# Tuning a minibinder against a GNAT acetyltransferase

The target, a GNAT family acetyltransferase from Actinoalloteichus: MRTRVLIRARRPEDLDGCVAMLGDTHRADGYPTRWPADPARWLRPPGPVLGSWVAVDSGAVGSLLGHVTLVAADEEIAGRAWLRHAGPAAARPAGISRLFVSPVARSRGVGTLLLDAACAQAGRHGLLPVLDVLDRDRAAVLFYLRYGFRQIDAVPMELNGVQETARCLALRT

The starting design, an 81-residue minibinder: DDDDDDDDDDERIARILRMYQLARAWRRAKEEGDDEAARRARRRILEVGKRMSKDDLRSMIAYWESDDYREIRRKLLELLS

Structure prediction before any mutation:
């Protein structure tokens, strides 16, 4: 195969394709845990978005392979955990959000490339990447730990009537 | 053109981050009862807000919907009118 995975900024015209890819991911893995009433709105989270990226197949028109968003995270669960953990002089947190990879594109390193882009943006602004992930999502937990995140807290939550644990992770420098 | 977009995006993000920093300073000053620091932070919030795009300003105002931010949210809303 001569095509490559390219990471670029998300454009408004990508949104329909991202919704379709989210649907494929939901059917395959159950992410997001609850299908949003307005998926396009869900892909534009409230608050200050510091960047959104898509992974594309360089040889296939309209072929989206993955998605990620970076947000300012001072008020988010993992960001608050980071500020408690590291203290007032620590770098401000930036949250990894809405990271998903098309089921047909797995095992091509797409998730790593998307994280590289988001973390590079955070680094350009002196921000520390953080995220939260459900403990039961073992594949995602292992992926983030292998990438270089470490757990700094665990927060109980109820989701769909079930008690869950959210792991709060921060990138090791 | 792509280079211009990158530079503009960096400046946009820097303004967003300054607003976050200033809002934290304002909240801390209010919690500590430091009225002079709170006034300084609020003044700077308005100065940065005047340079933000209306879309970014609306996003920041929506993010600060809690009662904790009511005062600065009202001041920023005046910039949109």
């Amino acid at each position: 195969m001569r095509t490559r995975v390219l990471i670029r900024a998300r454009r408004p015209e990508d949104l329909d394709g991202c919704v379709a890819m989210l649907g494929d991911t939901h059917r395959a893995d159950g992410y997001p845990t609850r299908w949003p009433a307005d998926p396009a709105r869900w892909l534009r989270p409230p608050g200050p978005v510091l960047g959104s990226w898509v992974a594309v197949d360089s040889g296939a028109v309209g072929s989206l392979l993955g998605h990620v968003t970076l947000v300012a995270a001072d008020e988010e669960i993992a960001g608050r955990a980071w500020l408690r953990h590291a203290g007032p002089a620590a770098a401000r947190p930036a949250g990894i959000s809405r990271l998903f990879v098309s089921p047909v594109a797995r095992s091509r390193g797409v998730g790593t490339l998307l994280l590289d882009a988001a973390c590079a943006q955070a680094g350009r602004h002196g921000l520390l990447p953080v995220l939260d992930v459900l403990d039961r999502d073992r594949a995602a937990v292992l992926f983030y730990l292998r990438y270089g995140f470490r757990q700094i807290d665990a927060v109980p939550m109820e989701l769909n009537g079930v008690q869950e644990t959210a792991r709060c992770l921060a990138l090791r420098t | 053109d792509d280079d211009d977009d990158d530079d503009d995006d960096d400046e946009r993000i820097a303004r967003i981050l300054r607003m976050y920093q200033l809002a934290r300073a304002w909240r801390r000053a209010k919690e500590e009862g430091d009225d002079e620091a709170a006034r300084r932070a609020r003044r700077r919030i308005l100065e940065v807000g005047k340079r933000m795009s209306k879309d970014d300003l609306r996003s920041m105002i929506a993010y600060w919907e809690s009662d904790d931010y009511r005062e600065i949210r009202r001041k920023l809303l005046e910039l949109l009118s």

The site on the target includes a proline-rich loop (P45 to V49), a nonpolar patch (L50, A72, H125, L127), an acidic loop (D74 to E76) and the basic R92 and R124. The binder faces it with helices 1 and 3.

Every structure and outcome here is computed, and none is measured. Each trial makes one or two swaps in the working design, the best binder so far.

## Trial 1: D10S/R12H

Problem: In the binder's helix 1, D10 forms a salt bridge with target R124, and R12 grazes target V49. How does D10S/R12H stack up against the working design?

Solution: It is predicted to fall behind, with no reliable pose. Serine cannot supply the bridge's negative charge, but either swap could be responsible.

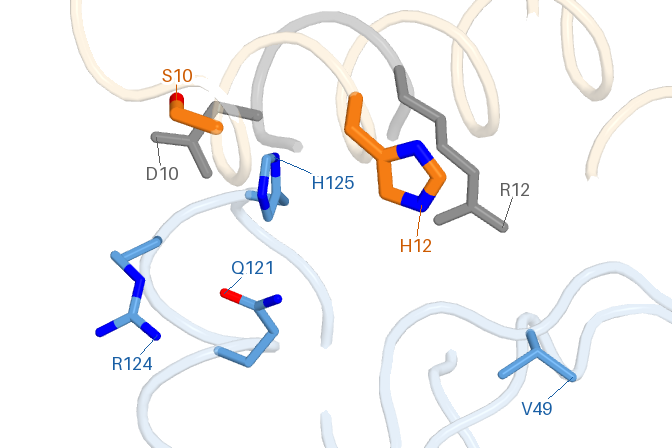
D10S/R12H near target V49, R124 and H125, with old side chains gray, new ones orange and target residues blue. In every panel, a dashed line is a polar contact in that particular model; some don't hold up in repeat predictions, and the text doesn't count them.

## Trial 2: S59G

Problem: Binder S59, in helix 3, brushes target G47. Would binding suffer with S59G?

Solution: No, it is expected to hold steady. Glycine lightly touches target G47 and P48, while binder I16 replaces L17 against target L50. The serine side chain seems dispensable here. We stay with the working design.

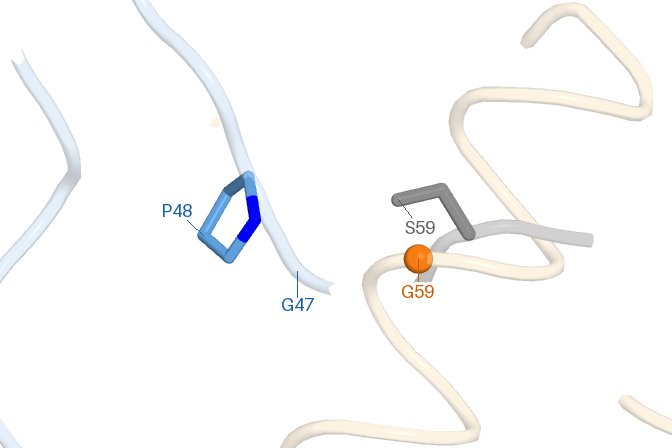
S59G beside target G47 and P48.

## Trial 3: D9E/R24K

Problem: In helix 1, binder D9 skims target Q121. Binder R24 rests on target D74 and forms a salt bridge with it, but sits near the target's similarly positive R92. D9E/R24K: keep or toss?

Solution: Either, as predicted binding is about the same, so the working design stands. E9 still skims Q121, while K24 and binder R27 pair with target E75. Both swaps preserve charge, and the new bridges may offset the old one.

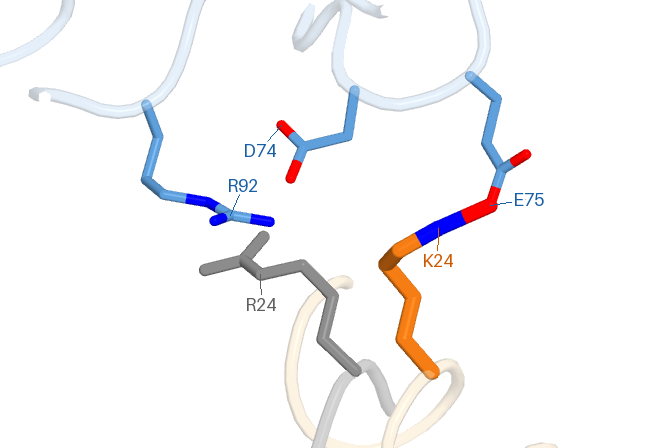
R24K with target D74, E75 and R92.

## Trial 4: D10A/R12K

Problem: Binder D10 pairs with target R124, and binder R12 just reaches target V49. Does binding survive D10A/R12K intact?

Solution: No, it weakens in the prediction, and no dependable pose emerges. Lysine keeps the charge at position 12, which casts suspicion on losing D10, though neither swap is tested alone.

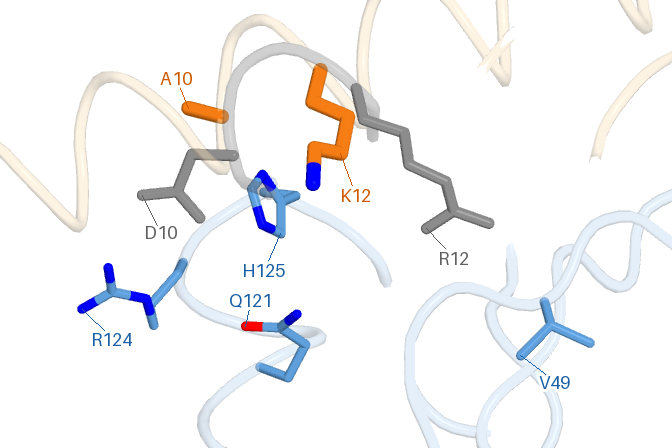
D10A/R12K near target V49, Q121, R124 and H125.

## Trial 5: I13L

Problem: Binder I13, in helix 1, nestles against target L50 and H125. We need a binder at least as good as the working design. Does I13L clear that bar?

Solution: No, it is predicted to fall short, and its placement is uncertain. Leucine is as large and greasy as isoleucine but branches farther from the backbone, so shape probably matters here.

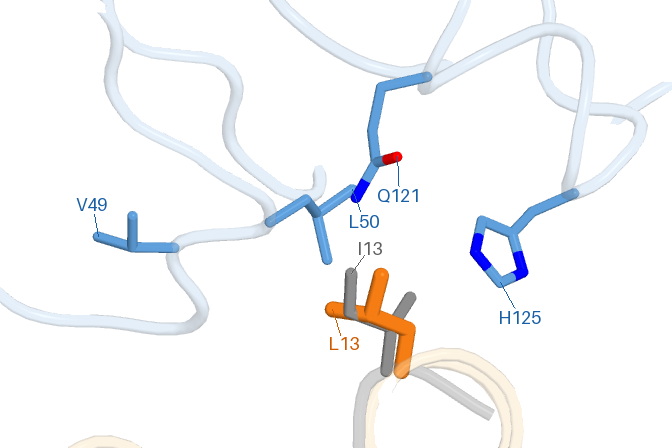
I13L among target V49, L50, Q121 and H125.

## Trial 6: I13N

Problem: I13N puts a polar amide where the binder's isoleucine meets target L50 and H125. How does it compare with the working design?

Solution: It trails in computed binding, again without a trustworthy pose. Asparagine lacks both the branching pattern and the nonpolar surface that seem to suit this patch.

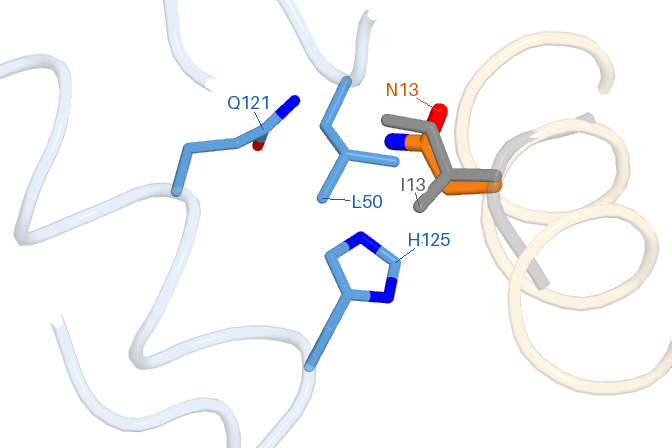
I13N laid onto the earlier design's pose, with target L50, Q121 and H125.

## Trial 7: R12P/M60K

Problem: Binder R12 grazes target V49, and binder M60, in helix 3, leans on target P48. Would R12P/M60K hurt binding?

Solution: No, it is modelled as holding steady, and the working design stays. P12 makes no lasting contact, K60 brushes V49, and binder R27 gains a salt bridge to target E75. Neither old side chain looks essential, though the new bridge could mask a loss.

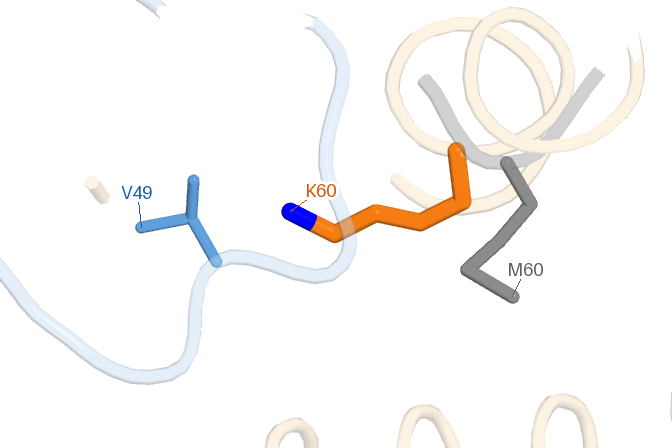
M60K near target V49, with the old binder laid onto the new pose.

## Trial 8: R12E/M60F

Problem: These swaps reverse the binder's charge near target V49 and replace its methionine on target P48 with a ring. R12E/M60F: keep or toss?

Solution: Toss; predicted binding worsens, and the pose is unresolved. Rigid phenylalanine may fit less easily than flexible methionine or lysine, or the extra negative charge may be at fault.

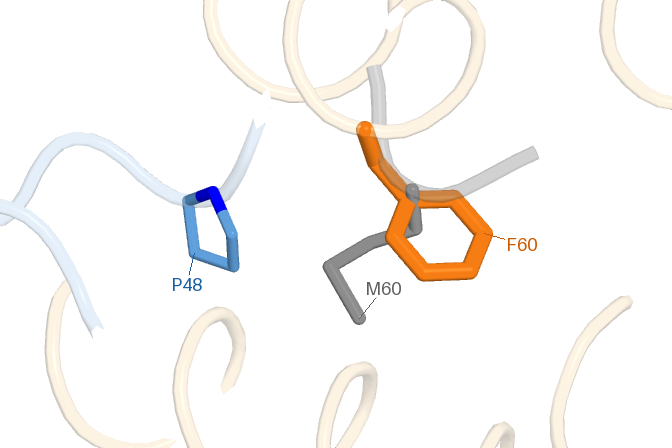
M60F beside target P48.

## Trial 9: L17F

Problem: Binder L17, in helix 1, lies against target L50, H125 and L127. Does binding come through L17F intact?

Solution: Yes, it is expected to be about level, so leucine stays. The ring keeps L127 but trades L50 and H125 for target A72, D74 and R92. Binder Y20 gains target E75, while binder Y63 loses target P48. The gains and losses apparently cancel.

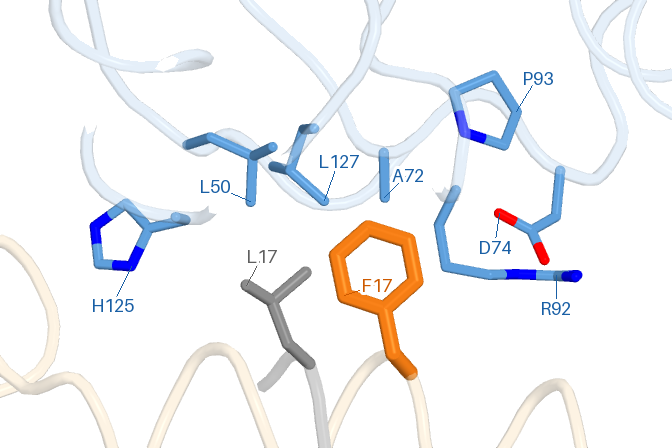
L17F among target L50, A72, D74, R92, H125 and L127.

## Trial 10: A14R/R24F

Problem: In helix 1, binder A14 just reaches target H125, and binder R24 pairs with target D74 close to target R92. Does A14R/R24F at least match the working design?

Solution: Yes, it is predicted to surpass it by far, and becomes the working design. R14 still only grazes H125, F24 lies against target D74 and E75, and binder M60 gains target G47. Covering the acidic loop without repelling R92 may be worth more than a salt bridge, although the two swaps' contributions are not separated.

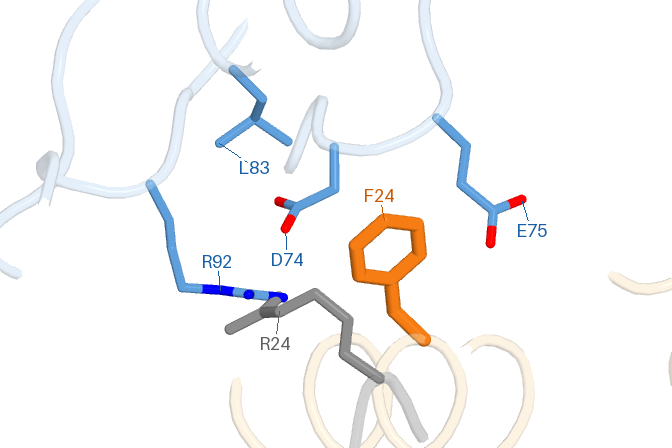
R24F with target D74, E75, L83 and R92.

## Trial 11: S59Y

Problem: Binder S59 now hydrogen-bonds to the backbone of target G47, partly through its own backbone. Where does S59Y stand against the working design?

Solution: Far behind, by prediction. Tyrosine hydrogen-bonds to the target's P45 backbone and touches P46, G47 and V49, but the bonds to G47 vanish and binder M60 loses that residue too. With glycine tolerated earlier, bulk probably prevents a close approach to the loop.

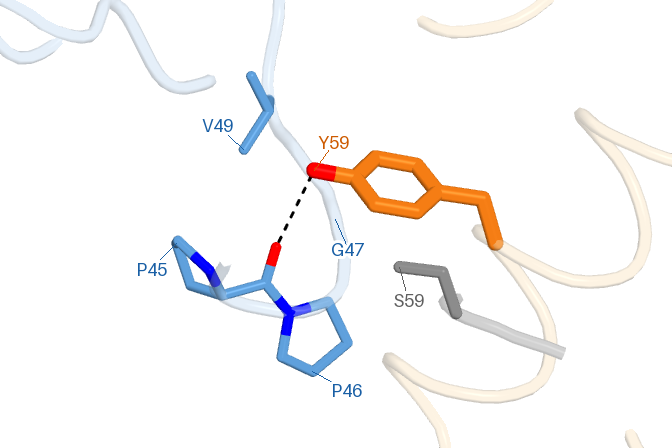
S59Y against target P45, P46, G47 and V49.

## Trial 12: Y20W/Y69R

Problem: Binder Y20, in helix 1, sits on target P48, A72 and D74 and hydrogen-bonds to the backbone of D74 and E75. Binder Y69, in a loop, also hydrogen-bonds to E75. Would binding suffer with Y20W/Y69R?

Solution: Yes, heavily, according to the prediction. W20 keeps the packing but exchanges the backbone bonds for a hydrogen bond to D74. R69 merely brushes target P46, the pose shifts, and binder M60 leaves target G47. Losing either tyrosine's hydroxyl could loosen the hold on the acidic loop.

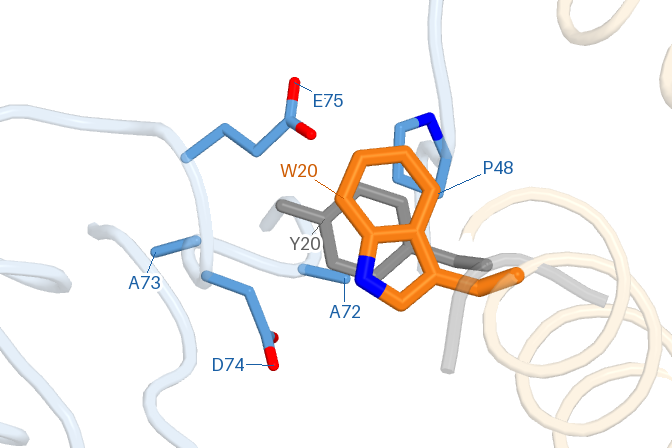
Y20W with target P48, A72, A73, D74 and E75.

## Trial 13: Y69I

Problem: This time only binder Y69, the hydrogen-bond partner of target E75, changes. Y69I: keep or toss?

Solution: Toss; computed binding is much worse. Isoleucine finds no stable contact, and binder S59 and M60 lose a hydrogen bond and packing, respectively, to target G47. Binder D10 regains its bridge to target R124 without making up the loss. Tyrosine's reach to E75 likely steadies the wider interface.

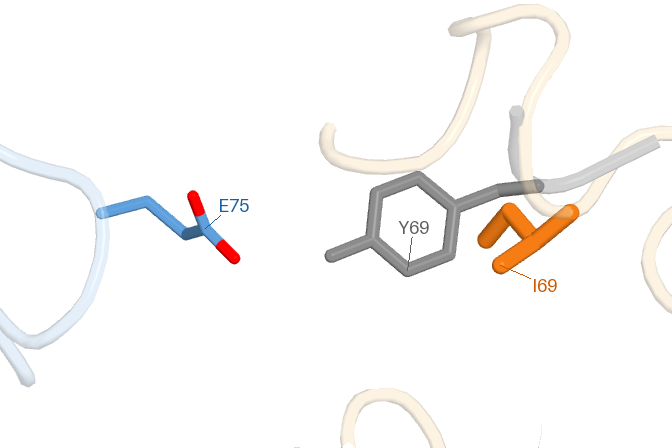
Y69I near target E75.

## Trial 14: A62V

Problem: Binder A62, in helix 3, lightly touches target P46. Does binding survive A62V unharmed?

Solution: No, it is predicted to weaken sharply. Valine makes the same light touch, and binder Y20 adds a hydrogen bond to the backbone of target A72, so the contacts don't explain the drop. Valine's poorer fit in helices is one possibility.

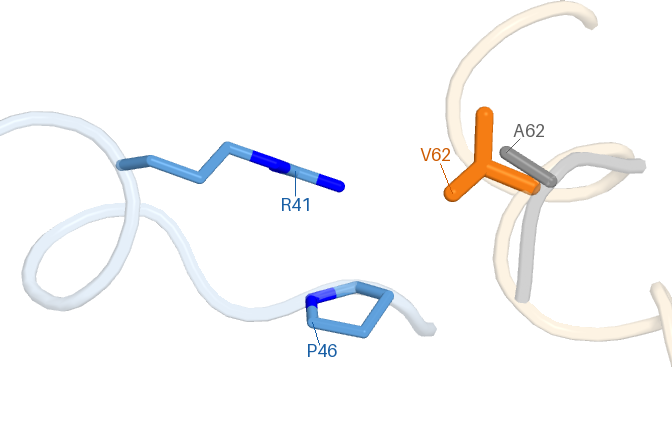
A62V near target R41 and P46.

## Trial 15: Q21Y

Problem: Binder Q21, in helix 1, skims target R92 and L127. Is Q21Y at least as good as the working design?

Solution: Yes, it is predicted to bind better, and becomes the working design. Tyrosine settles against R92. An aromatic face suits arginine's flat, positive tip, which plausibly turns a glancing contact into a useful one.

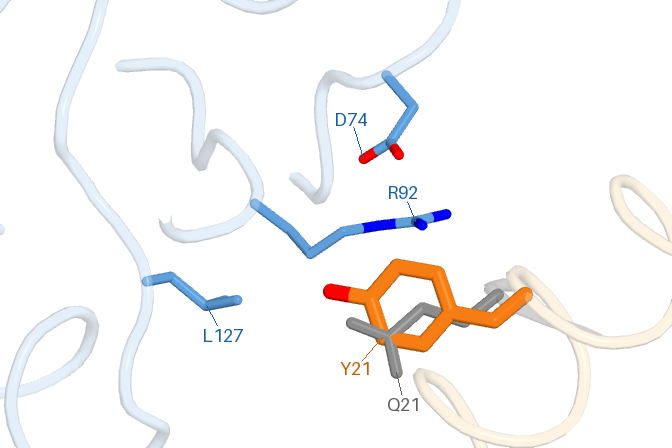
Q21Y with target D74, R92 and L127.

## Trial 16: F24V

Problem: Binder F24 covers target D74 and E75. How does F24V stack up against the working design?

Solution: Roughly level in predicted binding, so F24 stays. Valine retains E75, binder Y21 takes over D74, and binder A62 closes onto target P46. With Y21 present, an uncharged, nonpolar side chain seems sufficient even without a ring.

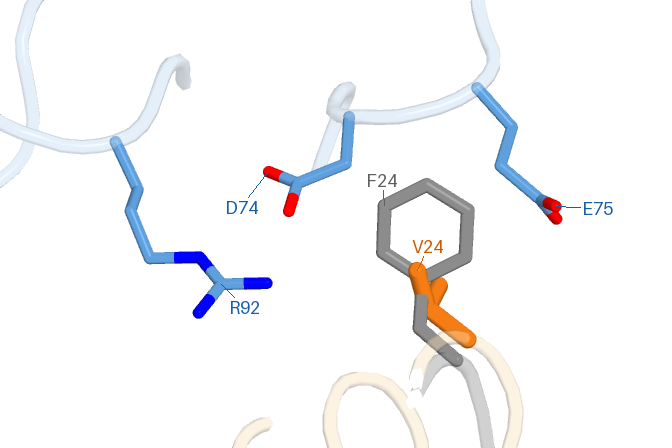
F24V with target D74, E75 and R92.

## Trial 17: I13V/Y63S

Problem: Binder I13 contacts target L50 and H125, while binder Y63, in helix 3, spans target P46, G47 and P48. Would I13V/Y63S cost binding?

Solution: Yes, it is expected to suffer. Valine, branched like isoleucine, keeps its partners, whereas serine retains P46 and G47 but loses P48. That makes the missing ring the likelier cause, without clearing I13V.

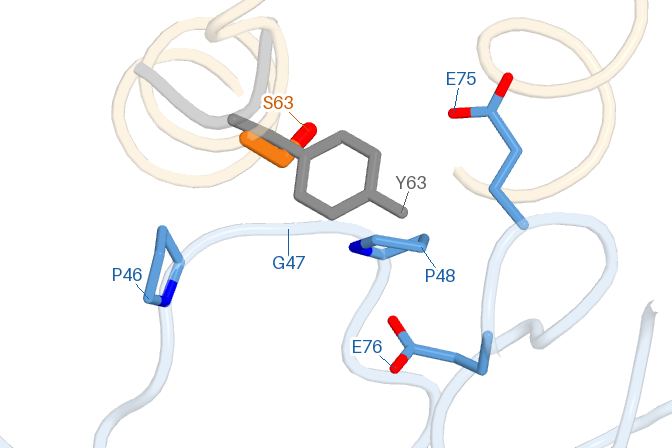
Y63S near target P46, G47, P48, E75 and E76.

## Trial 18: Y63N

Problem: Here only binder Y63, lying across target P46 to P48, is replaced. Y63N: keep or toss?

Solution: Toss; predicted binding falls steeply. Asparagine touches target G47 and hydrogen-bonds to its backbone but gives up both prolines. Binder M60 loses G47, while binder Y20 gains a bond to the backbone of target A72. Rings pack well on prolines, and small polar side chains seem poor substitutes.

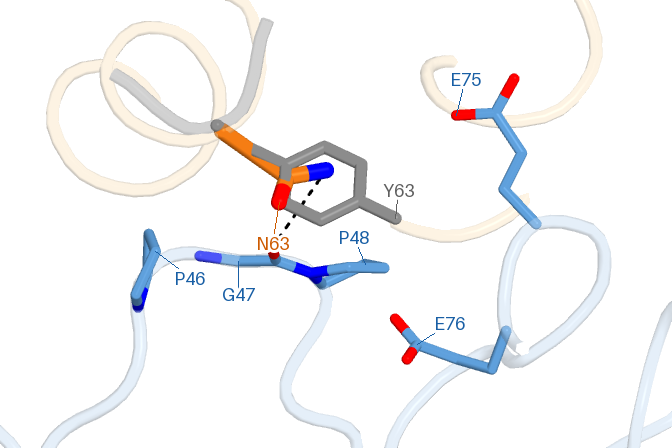
Y63N near target P46, G47, P48, E75 and E76.

## The final design

The best design overall carries A14R/Q21Y/R24F: DDDDDDDDDDERIRRILRMYYLAFAWRRAKEEGDDEAARRARRRILEVGKRMSKDDLRSMIAYWESDDYREIRRKLLELLS

It is predicted to bind far better than the starting design, with a confidently modelled interface.

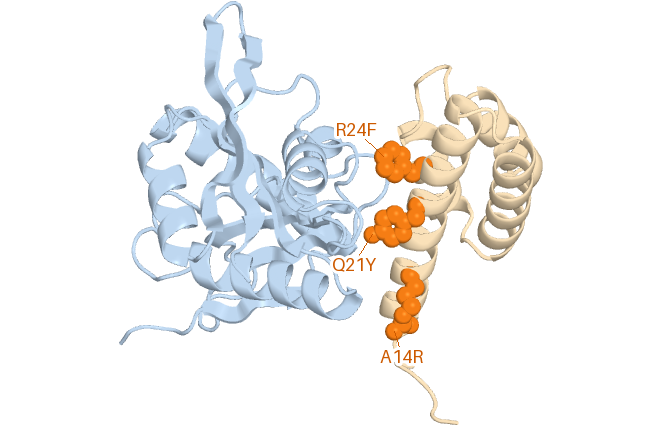
The final complex, with the target pale blue, the binder pale orange and side chains that differ from the start as orange spheres.

## What this target wants

On the target's nonpolar patch, the predictions favor isoleucine at binder position 13 over leucine or asparagine. Position 17 is more forgiving, accepting leucine or phenylalanine.

Around the target's acidic loop, they favor tyrosines at binder positions 20 and 69 for hydrogen bonding, though Y20 is never changed alone. Binder R27 adds a salt bridge to target E75. Beside target R92, they favor tyrosine at 21 and a nonpolar residue at 24 over a positive one, with the caveat that R24F arrives together with A14R.

Along the target's proline-rich loop, they favor a small residue at binder position 59, alanine at 62 and an aromatic ring at 63, with binder I16 and M60 resting on target P48. The changes they disfavor include bulk at 59, valine at 62, small polar residues at 63 and loss of the tyrosine at 69, even when new contacts appear in exchange.